Scientist: The target is the coenzyme Q-binding protein COQ10 START domain-containing protein, from Bacteria.
Target sequence: MSKVSISKTIDIPAKHFYAVVCDFEKYPEFISEITSAKTVSKKKEQVSFTLNLMKTFHYTLQFRTLENREVSWEMVESNLFKKNSGCWTLEPQNGKTKVTYTLDVEFGFFAPSMIVNAMVKKDMPRVVDRFETRSQALSKVK
Starting binder sequence: SPPSPNMQAMFALFIIYNELLKKLKKLIKDGKSSDEVKILEILLKILEKIMKKLVDDDDFSFD

The two are predicted to dock like this:
């Protein structure tokens, strides 16, 4: 699967969206498919996720960050993904943020690539909306 | 909230698809009869059509 990207301008400051994206251990609170997110103690920017979709899957990502501007990752290990890398890019725009979400995934099991590509393309706007909604909820609660 | 029903359905179909594909590959490797191979090939094609119809549906979403 080739890299795919989407962009959306959201009414949330880049600093606030960045904080939500980087709060990895809170993902189970607003991403229903993720049941666990735990930081690996040896490398503070490695996080292991458990995904529960008809079967239990796990994947460990290595994150890199540029404060308030970028959060990117590469896969360390998984029983679901053959490849999982991506990036959030945040561009501040007068108190709003242009968010670009880029994803490059392949499953380790065989699935027709046309169907996988269609699923990923339908899921990406939902991912952005979940992080936007979470950011909005936390901004209302000071 | 619970995971998306449509995402769960697609992953269930992927799991079934992979089990049938493993079985087909083993039958071909073992030199089994063309009737068993043909049945599995038909089932895999039907499953692909079901998955494609589901994902292409305008009402299909992961909400």
């Amino acid at each position: 699967m080739s890299k795919v990207s989407i962009s959306k301008t959201i009414d949330i400051p880049a600093k606030h969206f960045y904080a939500v994206v980087c709060d990895f251990e809170k993902y189970p609170e607003f991403i229903s498919e993720i049941t666990s997110a735990k930081t690996v103690s040896k490398k503070k920017e490695q996080v292991s996720f458990t995904l529960n979709l008809m079967k239990t899957f796990h994947y460990t990502l290595q994150f890199r960050t540029l404060e308030n501007r970028e959060v990117s990752w590469e896969m360390v290990e998984s029983n679901l993904f053959k490849k999982n890398s991506g990036c959030w890019t945040l561009e501040p725009q007068n108190g709003k943020t242009k968010v670009t979400y880029t994803l490059d995934v392949e499953f380790g099991f065989f699935a027709p690539s046309m169907i996988v590509n269609a699923m990923v393309k339908k899921d990406m706007p939902r991912v952005v909306d979940r992080f936007e909604t979470r950011s909005q909820a936390l901004s209302k609660v000071k | 909230s619970p995971p998306s029903p449509n995402m769960q359905a697609m992953f269930a179909l992927f799991i079934i698809y992979n089990e049938l594909l493993k079985k087909l590959k083993k039958l071909i490797k073992d030199g089994k009869s063309s009737d068993e191979v043909k049945i599995l090939e038909i089932l895999l094609k039907i499953l692909e059509k079901i998955m494609k119809k589901l994902v292409d549906d305008d009402d299909f979403s992961f909400d």
Every structure and every verdict on binding here is a prediction, resting on how a model judges the interface, and none of it is measured.

Scientist: The first candidate puts two edits on helix 1 of the binder, Q8N and F14L. Is it affinity-enhancing, affinity-reducing or neutral toward the target?

Colleague: Affinity-reducing, by prediction, so the parent sequence stays as it is. In the parent, F14 lies against the target's F109, A111, I115, V116 and M119, while Q8 rests on the target's M54. The model finds no clear placement for the variant, so its new contacts are unknown. Leucine is smaller than phenylalanine and has no ring, which probably costs contact in that greasy patch, but Q8N could share the blame.

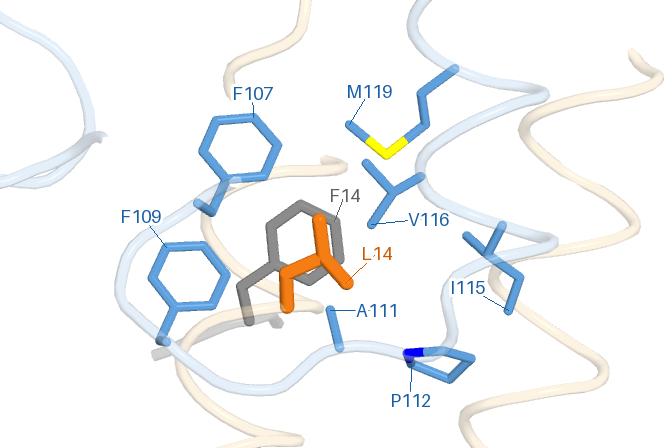
Close-up of F14L, with the old side chain in gray, the new one in orange and the target's F107, F109, A111, P112, I115, V116 and M119 in blue. Here and below, any dashes link polar atoms that lie close in one sampled model; the text counts only contacts that most of the models share.

Scientist: Next, S4T in the N-terminal loop and M10L on helix 1. Does this pair affect how the binder binds the target?

Colleague: It seems to: predicted binding weakens, and the parent sequence is kept. S4 holds the target's E33 through its backbone, and M10 sits against the target's M119. Both edits are mild, since threonine keeps the hydroxyl and leucine stays hydrophobic. With no reliable pose for the variant, the contacts don't explain the drop or say which edit matters more.

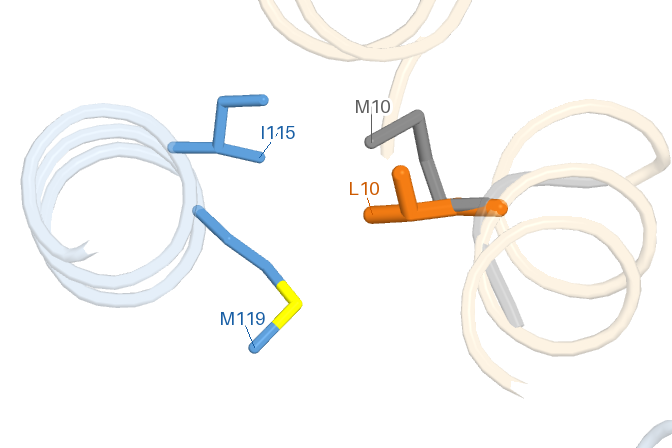
Close-up of M10L, with the target's I115 and M119.

Scientist: The third candidate has F14Q and N18L on helix 1, plus D56E near the end of helix 2. Can I order it without worrying about losing binding?

Colleague: No, binding likely drops, and by a large margin in the prediction. The parent sequence stands. F14 has the hydrophobic neighbors already described, the side chain of N18 hydrogen-bonds to the backbone of the target's F110, and D56 only grazes the target's K122. The variant's own pose is unresolved. A likely reason is swapped chemistry: glutamine brings polarity to a greasy site, and leucine cannot make N18's hydrogen bond. The three edits can't be separated.

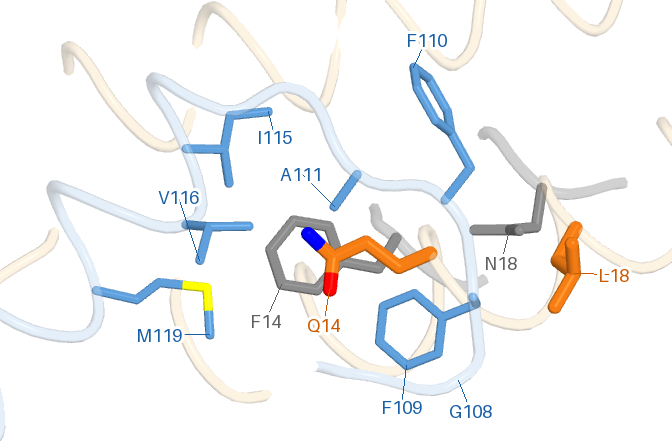
Close-up of F14Q and N18L, with the target's G108, F109, F110, A111, I115, V116 and M119.

Scientist: Now a single edit on helix 1, F11Y. Is the variant a stronger binder than the parent sequence, or a weaker one?

Colleague: A weaker one, and far weaker as predicted, so F11 stays. In the parent, F11 is surrounded by the target's L53, F57, F107, F109 and M119, all hydrophobic. Tyrosine keeps the ring but adds a polar hydroxyl, which probably sits badly there. The model can't place the variant with confidence, so that remains an inference, but the loss itself belongs to this edit alone.

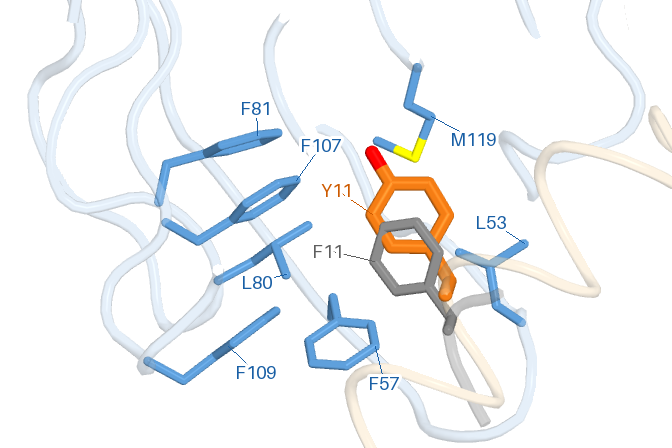
Close-up of F11Y, with the target's L53, F57, L80, F81, F107, F109 and M119.

Scientist: P3S and F60V come together, one in each terminal loop of the binder. How should this candidate be ranked against the parent sequence?

Colleague: Below it, according to the prediction, and the parent sequence carries on. P3 lies against the target's E33, and F60 covers part of the target's K122. Both replacements are smaller, so lost contact area is a reasonable guess. The variant's pose is too uncertain to check that, or to divide the loss between the two ends.

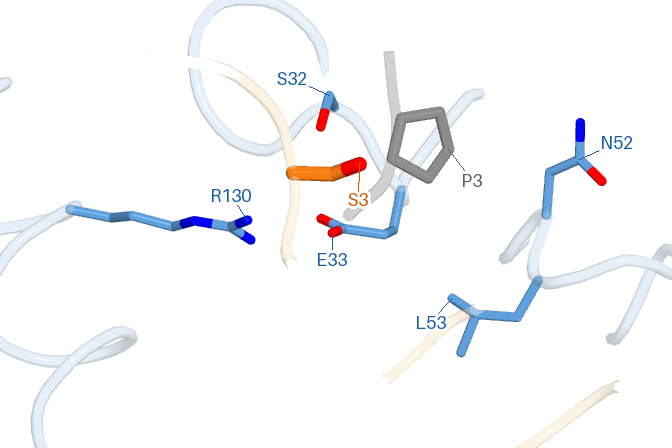
Close-up of P3S, with the target's S32, E33, N52, L53 and R130.

Scientist: The next candidate has E48D and D57G on helix 2 and F62L in the C-terminal loop. Is it an upgrade?

Colleague: No, a downgrade in the prediction, and the parent sequence is unchanged. E48 touches the target's P112, D57 hydrogen-bonds to the target's K122 through its backbone, and F62 lies across the target's K122, D123 and R126. D57G also removes a negative charge close to a lysine, which may hurt. No dependable pose shows what replaces these contacts, and the three effects stay tangled.

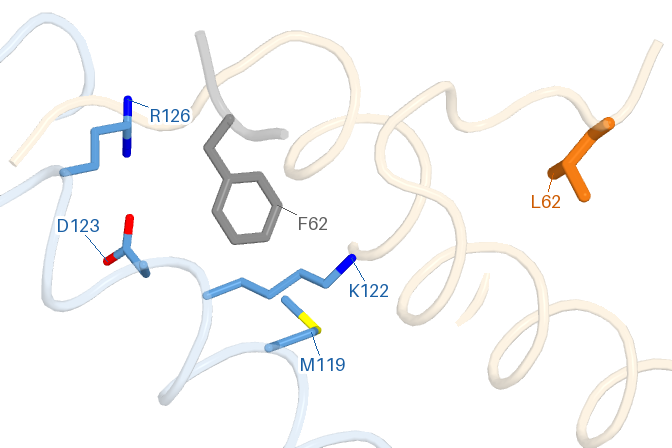
Close-up of F62L, the variant laid onto the earlier design's pose, with the target's M119, K122, D123 and R126.

Scientist: N18G on helix 1 and M51I on helix 2. How would you classify this one?

Colleague: Affinity-reducing, with a large predicted loss; the parent sequence remains. Glycine has no side chain, so N18's hydrogen bond to the backbone of the target's F110 can't form, and that is the likelier cause. M51 rests on the target's I115, and isoleucine is at least still hydrophobic. The variant has no trustworthy pose, so M51I can't be cleared.

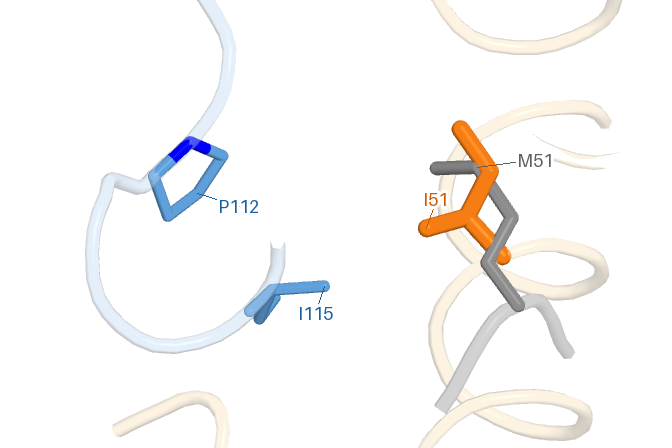
Close-up of M51I, with the target's P112 and I115.

Scientist: Q8W, alone, on helix 1. Does it affect how the binder binds the target?

Colleague: It seems to: binding weakens greatly in the prediction, and Q8 is kept. In the parent, Q8 rests on the target's M54. Tryptophan is much larger, and the space may not accommodate it. Where the new ring would go is unclear from the model, but with only one edit, the loss is attached to it.

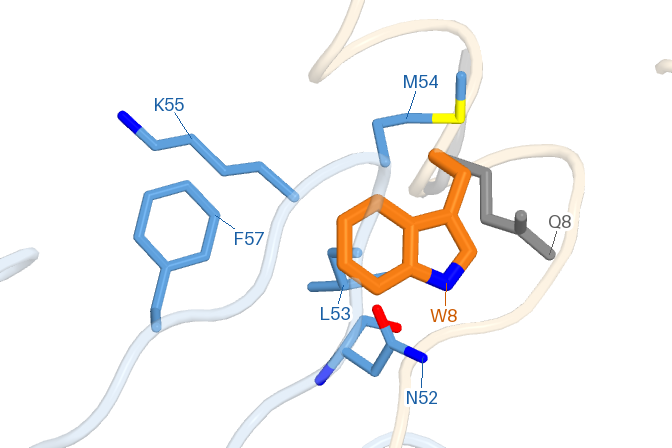
Close-up of Q8W, the variant laid onto the earlier design's pose, with the target's N52, L53, M54, K55 and F57.

Scientist: A12V and F14Y on helix 1, with K52V on helix 2. Can I order this candidate without worrying about losing binding?

Colleague: No, the prediction has binding falling sharply, so the parent sequence holds. A12 sits on the target's M54, K52 on the target's I115, and F14 in its hydrophobic patch. Tyrosine's hydroxyl is probably unwelcome beside those greasy side chains. The model settles on no pose for the variant, and A12V and K52V may contribute as well.

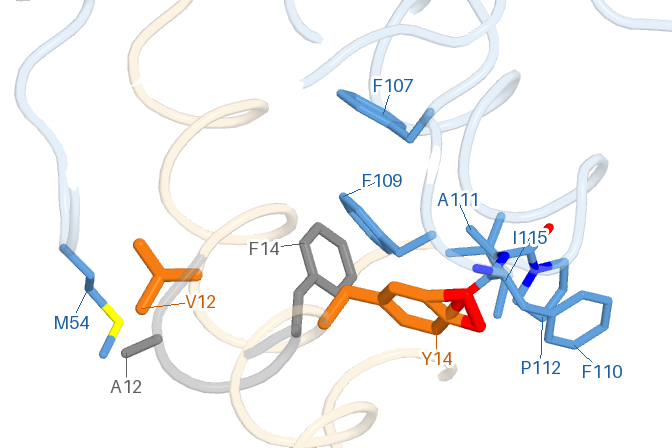
Close-up of F14Y and A12V, with the target's M54, F107, F109, F110, A111, P112 and I115.

Scientist: Three edits in the C-terminal loop: D58Y, S61V and D63F. Is the result a stronger binder than the parent sequence, or a weaker one?

Colleague: A stronger binder, by prediction, and it becomes the new parent sequence. Before, D58 and S61 had no steady contact, and D63 only brushed the target's R126. Now F63, the binder's last residue, packs against the target's F81, L103 and V105, and its backbone hydrogen-bonds to the target's D123. V61 covers the target's R126 and R130, while Y58 just grazes K122. The binder also shifts: F14 and F62 gain the target's F107, but Q8 loses M54 and F11 loses M119. A hydrophobic ring in place of a charge among greasy residues probably helps, though the edits aren't tested separately.

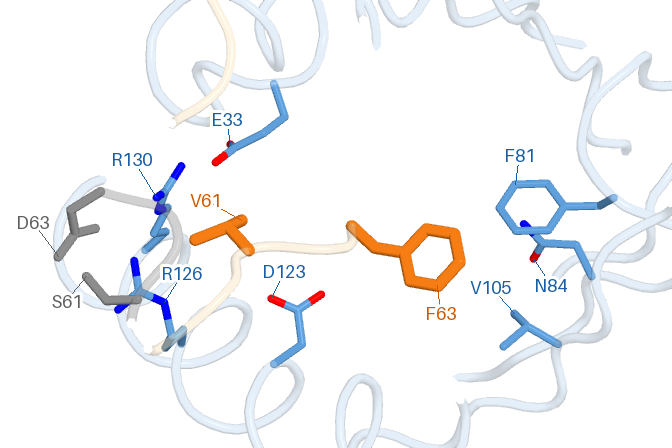
Close-up of D63F and S61V, the old binder laid onto the new pose, with the target's E33, F81, N84, V105, D123, R126 and R130.

Scientist: On that new parent, L21K on helix 1. How should it be ranked?

Colleague: Above the parent sequence, as predicted, so K21 is carried forward. The residue stays against the target's F110, as L21 was. Nearby, K22 and K25 of the binder now reach F110 too, and Y17 picks up the target's A111. Lysine's long carbon chain can still cover a ring, but the contacts don't fully say why it should beat leucine.

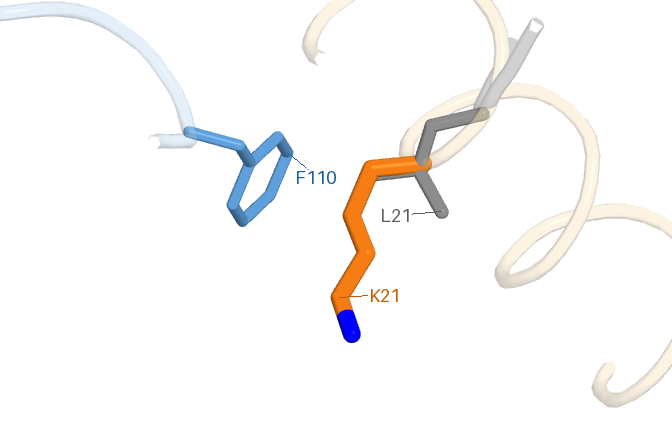
Close-up of L21K, with the target's F110.

Scientist: N18D on helix 1 and F62I in the C-terminal loop. Is this an upgrade?

Colleague: Yes, an upgrade, and a large one in the prediction; both edits join the parent sequence. D18 keeps the side-chain hydrogen bond to the backbone of the target's F110, though it no longer packs on that residue. I62 trades the target's F81 and F107 for L51 and L80, and its backbone still bonds to D123. F63 gains a backbone hydrogen bond to the target's Y101. Against that, V55 and D56 lose backbone bonds to K122. Isoleucine, greasy but smaller than phenylalanine, may suit the two leucines, yet the pair can't be split.

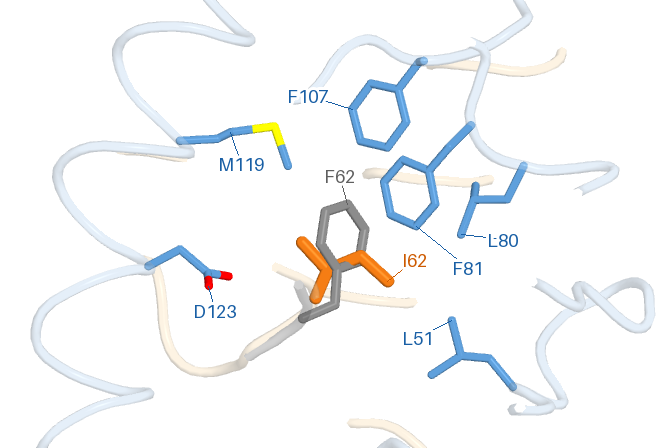
Close-up of F62I, with the target's L51, L80, F81, F107, M119 and D123.

Scientist: F11I on helix 1, K52I on helix 2 and F63Y at the C-terminus. How would you classify this candidate?

Colleague: Affinity-reducing, and strongly so in the prediction; the parent sequence stays. F11 now touches the target's L53, M54, F57 and F107, and F63 is buried among F81, L103, V105, F107, M119, V120 and D123. Isoleucine gives up one ring, and tyrosine adds a hydroxyl to the other, so either could plausibly hurt. K52I is a third suspect, and no firm pose helps to choose.

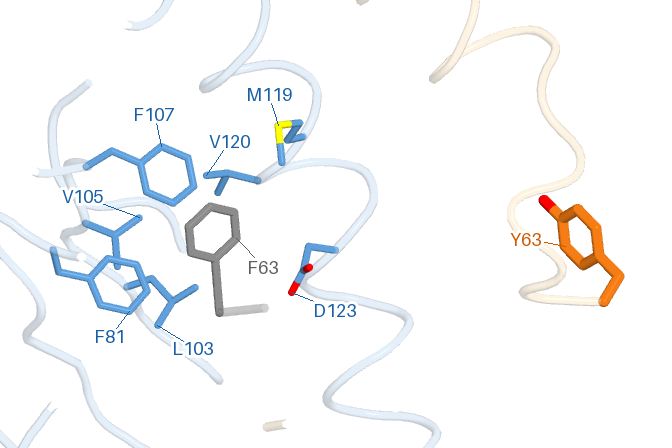
Close-up of F63Y, the variant laid onto the earlier design's pose, with the target's F81, L103, V105, F107, M119, V120 and D123.

Scientist: P3Y in the N-terminal loop, with M7I and M10W on helix 1. Does this affect how the binder binds the target?

Colleague: It seems to: predicted binding weakens by a wide margin, and the parent sequence is retained. Locally little looks wrong. Y3 still touches the target's L53, I7 keeps L53 but drops E33, and W10 holds M119 and adds I115. The losses lie elsewhere: F11 leaves the target's F107, F14 leaves I115, and F60's backbone bond to R126 disappears. The added bulk may disturb the neighbors, but which edit is responsible stays open.

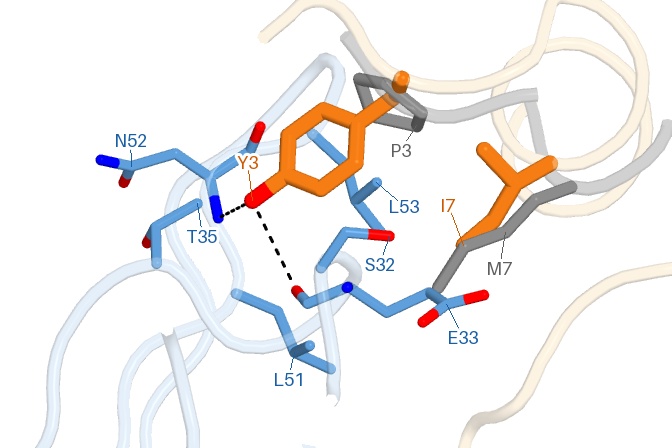
Close-up of P3Y and M7I, with the target's S32, E33, T35, L51, N52 and L53.

Scientist: F14Y, I15V and Y17D, all on helix 1. Can I order this without worrying about losing binding?

Colleague: No, binding likely drops, and the predicted fall is large. The parent sequence remains. Y17 packs on the target's F110, A111 and P112, I15 on M54, and F14 on F107, F109, A111, I115 and M119. Aspartate puts a charge where Y17 offered a ring, a probable penalty on such a hydrophobic surface. F14Y appears in another losing combination too, but neither case isolates it, and this variant's pose is not resolved.

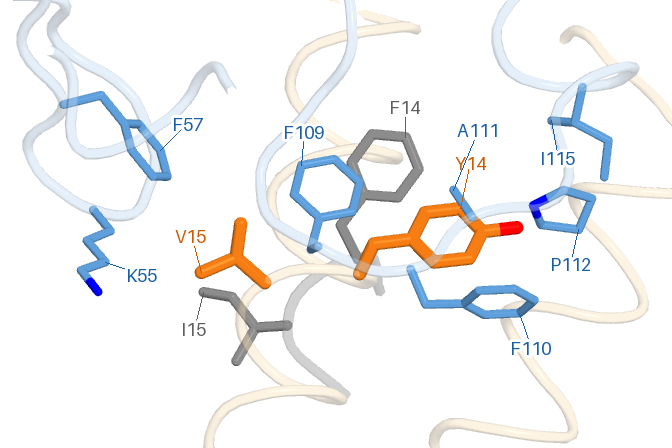
Close-up of F14Y and I15V, with the target's K55, F57, F109, F110, A111, P112 and I115.

Scientist: V61S and F63L, both in the C-terminal loop. Stronger than the parent sequence, or weaker?

Colleague: A weaker one, by a wide predicted margin, so V61 and F63 stay. L63 loses nearly everything F63 had, grazing only the target's I34, Y101, D123 and V127. S61 gives up its packing on the target's R126, V127 and R130, keeping a hydrogen bond to R130. M10 gains I115 and A12 gains M54, which evidently doesn't compensate. The smaller, ringless leucine probably fills the site less well, though V61S is in the mix.

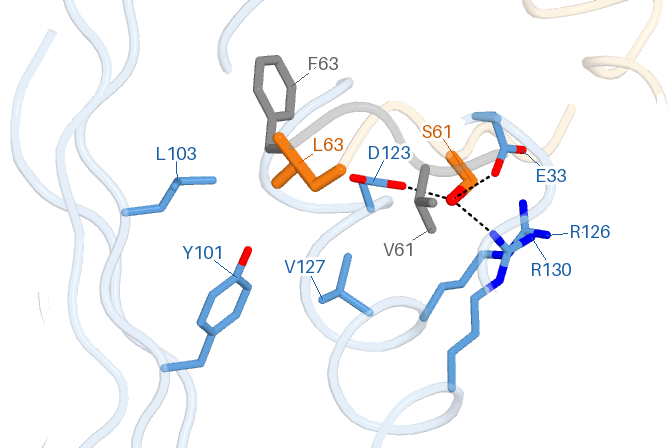
Close-up of F63L and V61S, with the target's E33, Y101, L103, D123, R126, V127 and R130.

Scientist: K52T on helix 2, with D59Y and I62S in the C-terminal loop. How should it rank?

Colleague: Far below the parent sequence in the prediction, which leaves the parent unchanged. S62 has no steady contact, so the packing on the target's L51 and L80 and the backbone bond to D123 are gone. Y59 covers K122 but loses D59's backbone bond to R126, and T52 scarcely reaches I115. Q8 gains contact with L53 and M54, without rescuing the result. Serine is small and polar, a likely poor match for two leucines, but the edits come as a set.

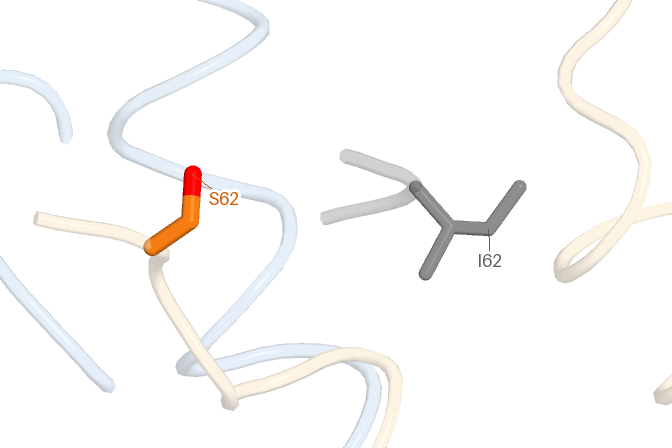
Close-up of I62S, the old binder laid onto the new pose, with no target residue close enough to be drawn.

Scientist: S1H at the N-terminus and F63K at the C-terminus. Is that an upgrade?

Colleague: No, a downgrade, and a large one as predicted; the parent sequence is kept. H1 does gain packing on the target's S32, but K63 has no steady contact at all, so F63's whole set of neighbors is lost. F14 also loses the target's F107. Lysine's charge is probably ill suited to that hydrophobic pocket, which makes F63K the likelier culprit, though not a proven one.

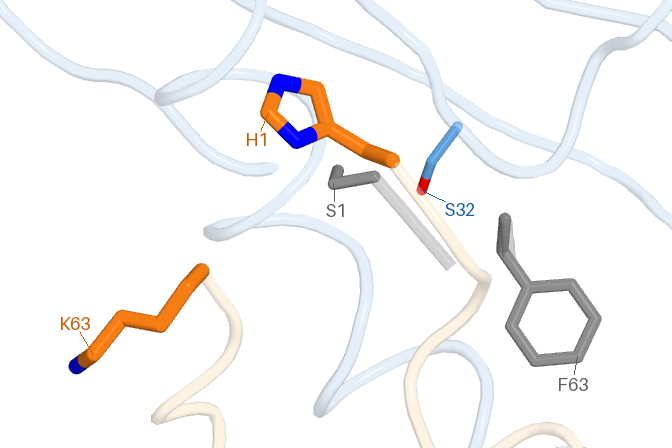
Close-up of F63K and S1H, the old binder laid onto the new pose, with the target's S32.

Scientist: Which design is the overall best, then?

Colleague: The parent sequence as it now stands, carrying N18D, L21K, D58Y, S61V, F62I and D63F. It is predicted to bind far better than the starting design.
Final binder sequence: SPPSPNMQAMFALFIIYDELKKKLKKLIKDGKSSDEVKILEILLKILEKIMKKLVDDYDFVIF

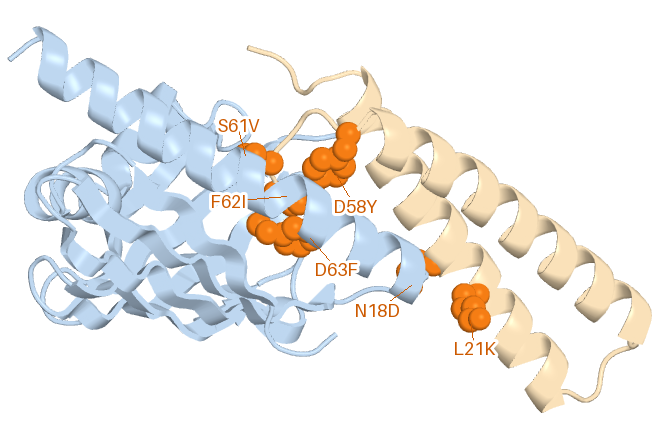
The whole final complex, with the target in pale blue, the binder in pale orange and the side chains that differ from the start as orange spheres.

Scientist: What does this target want from a binder?

Colleague: The predictions favor greasy side chains at a few fixed points. On helix 1, position 11 wants phenylalanine: F11Y alone is costly, and F11I sits in a losing set. Position 14 also seems to want phenylalanine, as leucine, glutamine and tyrosine all appear in weaker candidates, though never alone. At the C-terminus, F63 fills a pocket lined by the target's F81, L103, V105 and F107, and every set replacing it with tyrosine, leucine or lysine falls far behind. Beside it, position 62 favors isoleucine facing the target's L51 and L80.

Scientist: And the polar positions?

Colleague: Position 18 favors a side chain that can hydrogen-bond to the backbone of the target's F110. Asparagine and aspartate both do so, while the sets with leucine or glycine there lose. Position 21 accepts lysine over F110, and that edit is tested alone.

Scientist: What should be avoided?

Colleague: Polar groups or charges facing the hydrophobic patches, and tryptophan at position 8, which is predicted to be harmful by itself. Be wary of changing K52 as well: valine, isoleucine and threonine all occur in losing sets, but its own share is unknown. All of this is what the model favors, and whether any of these designs really binds is still an open question.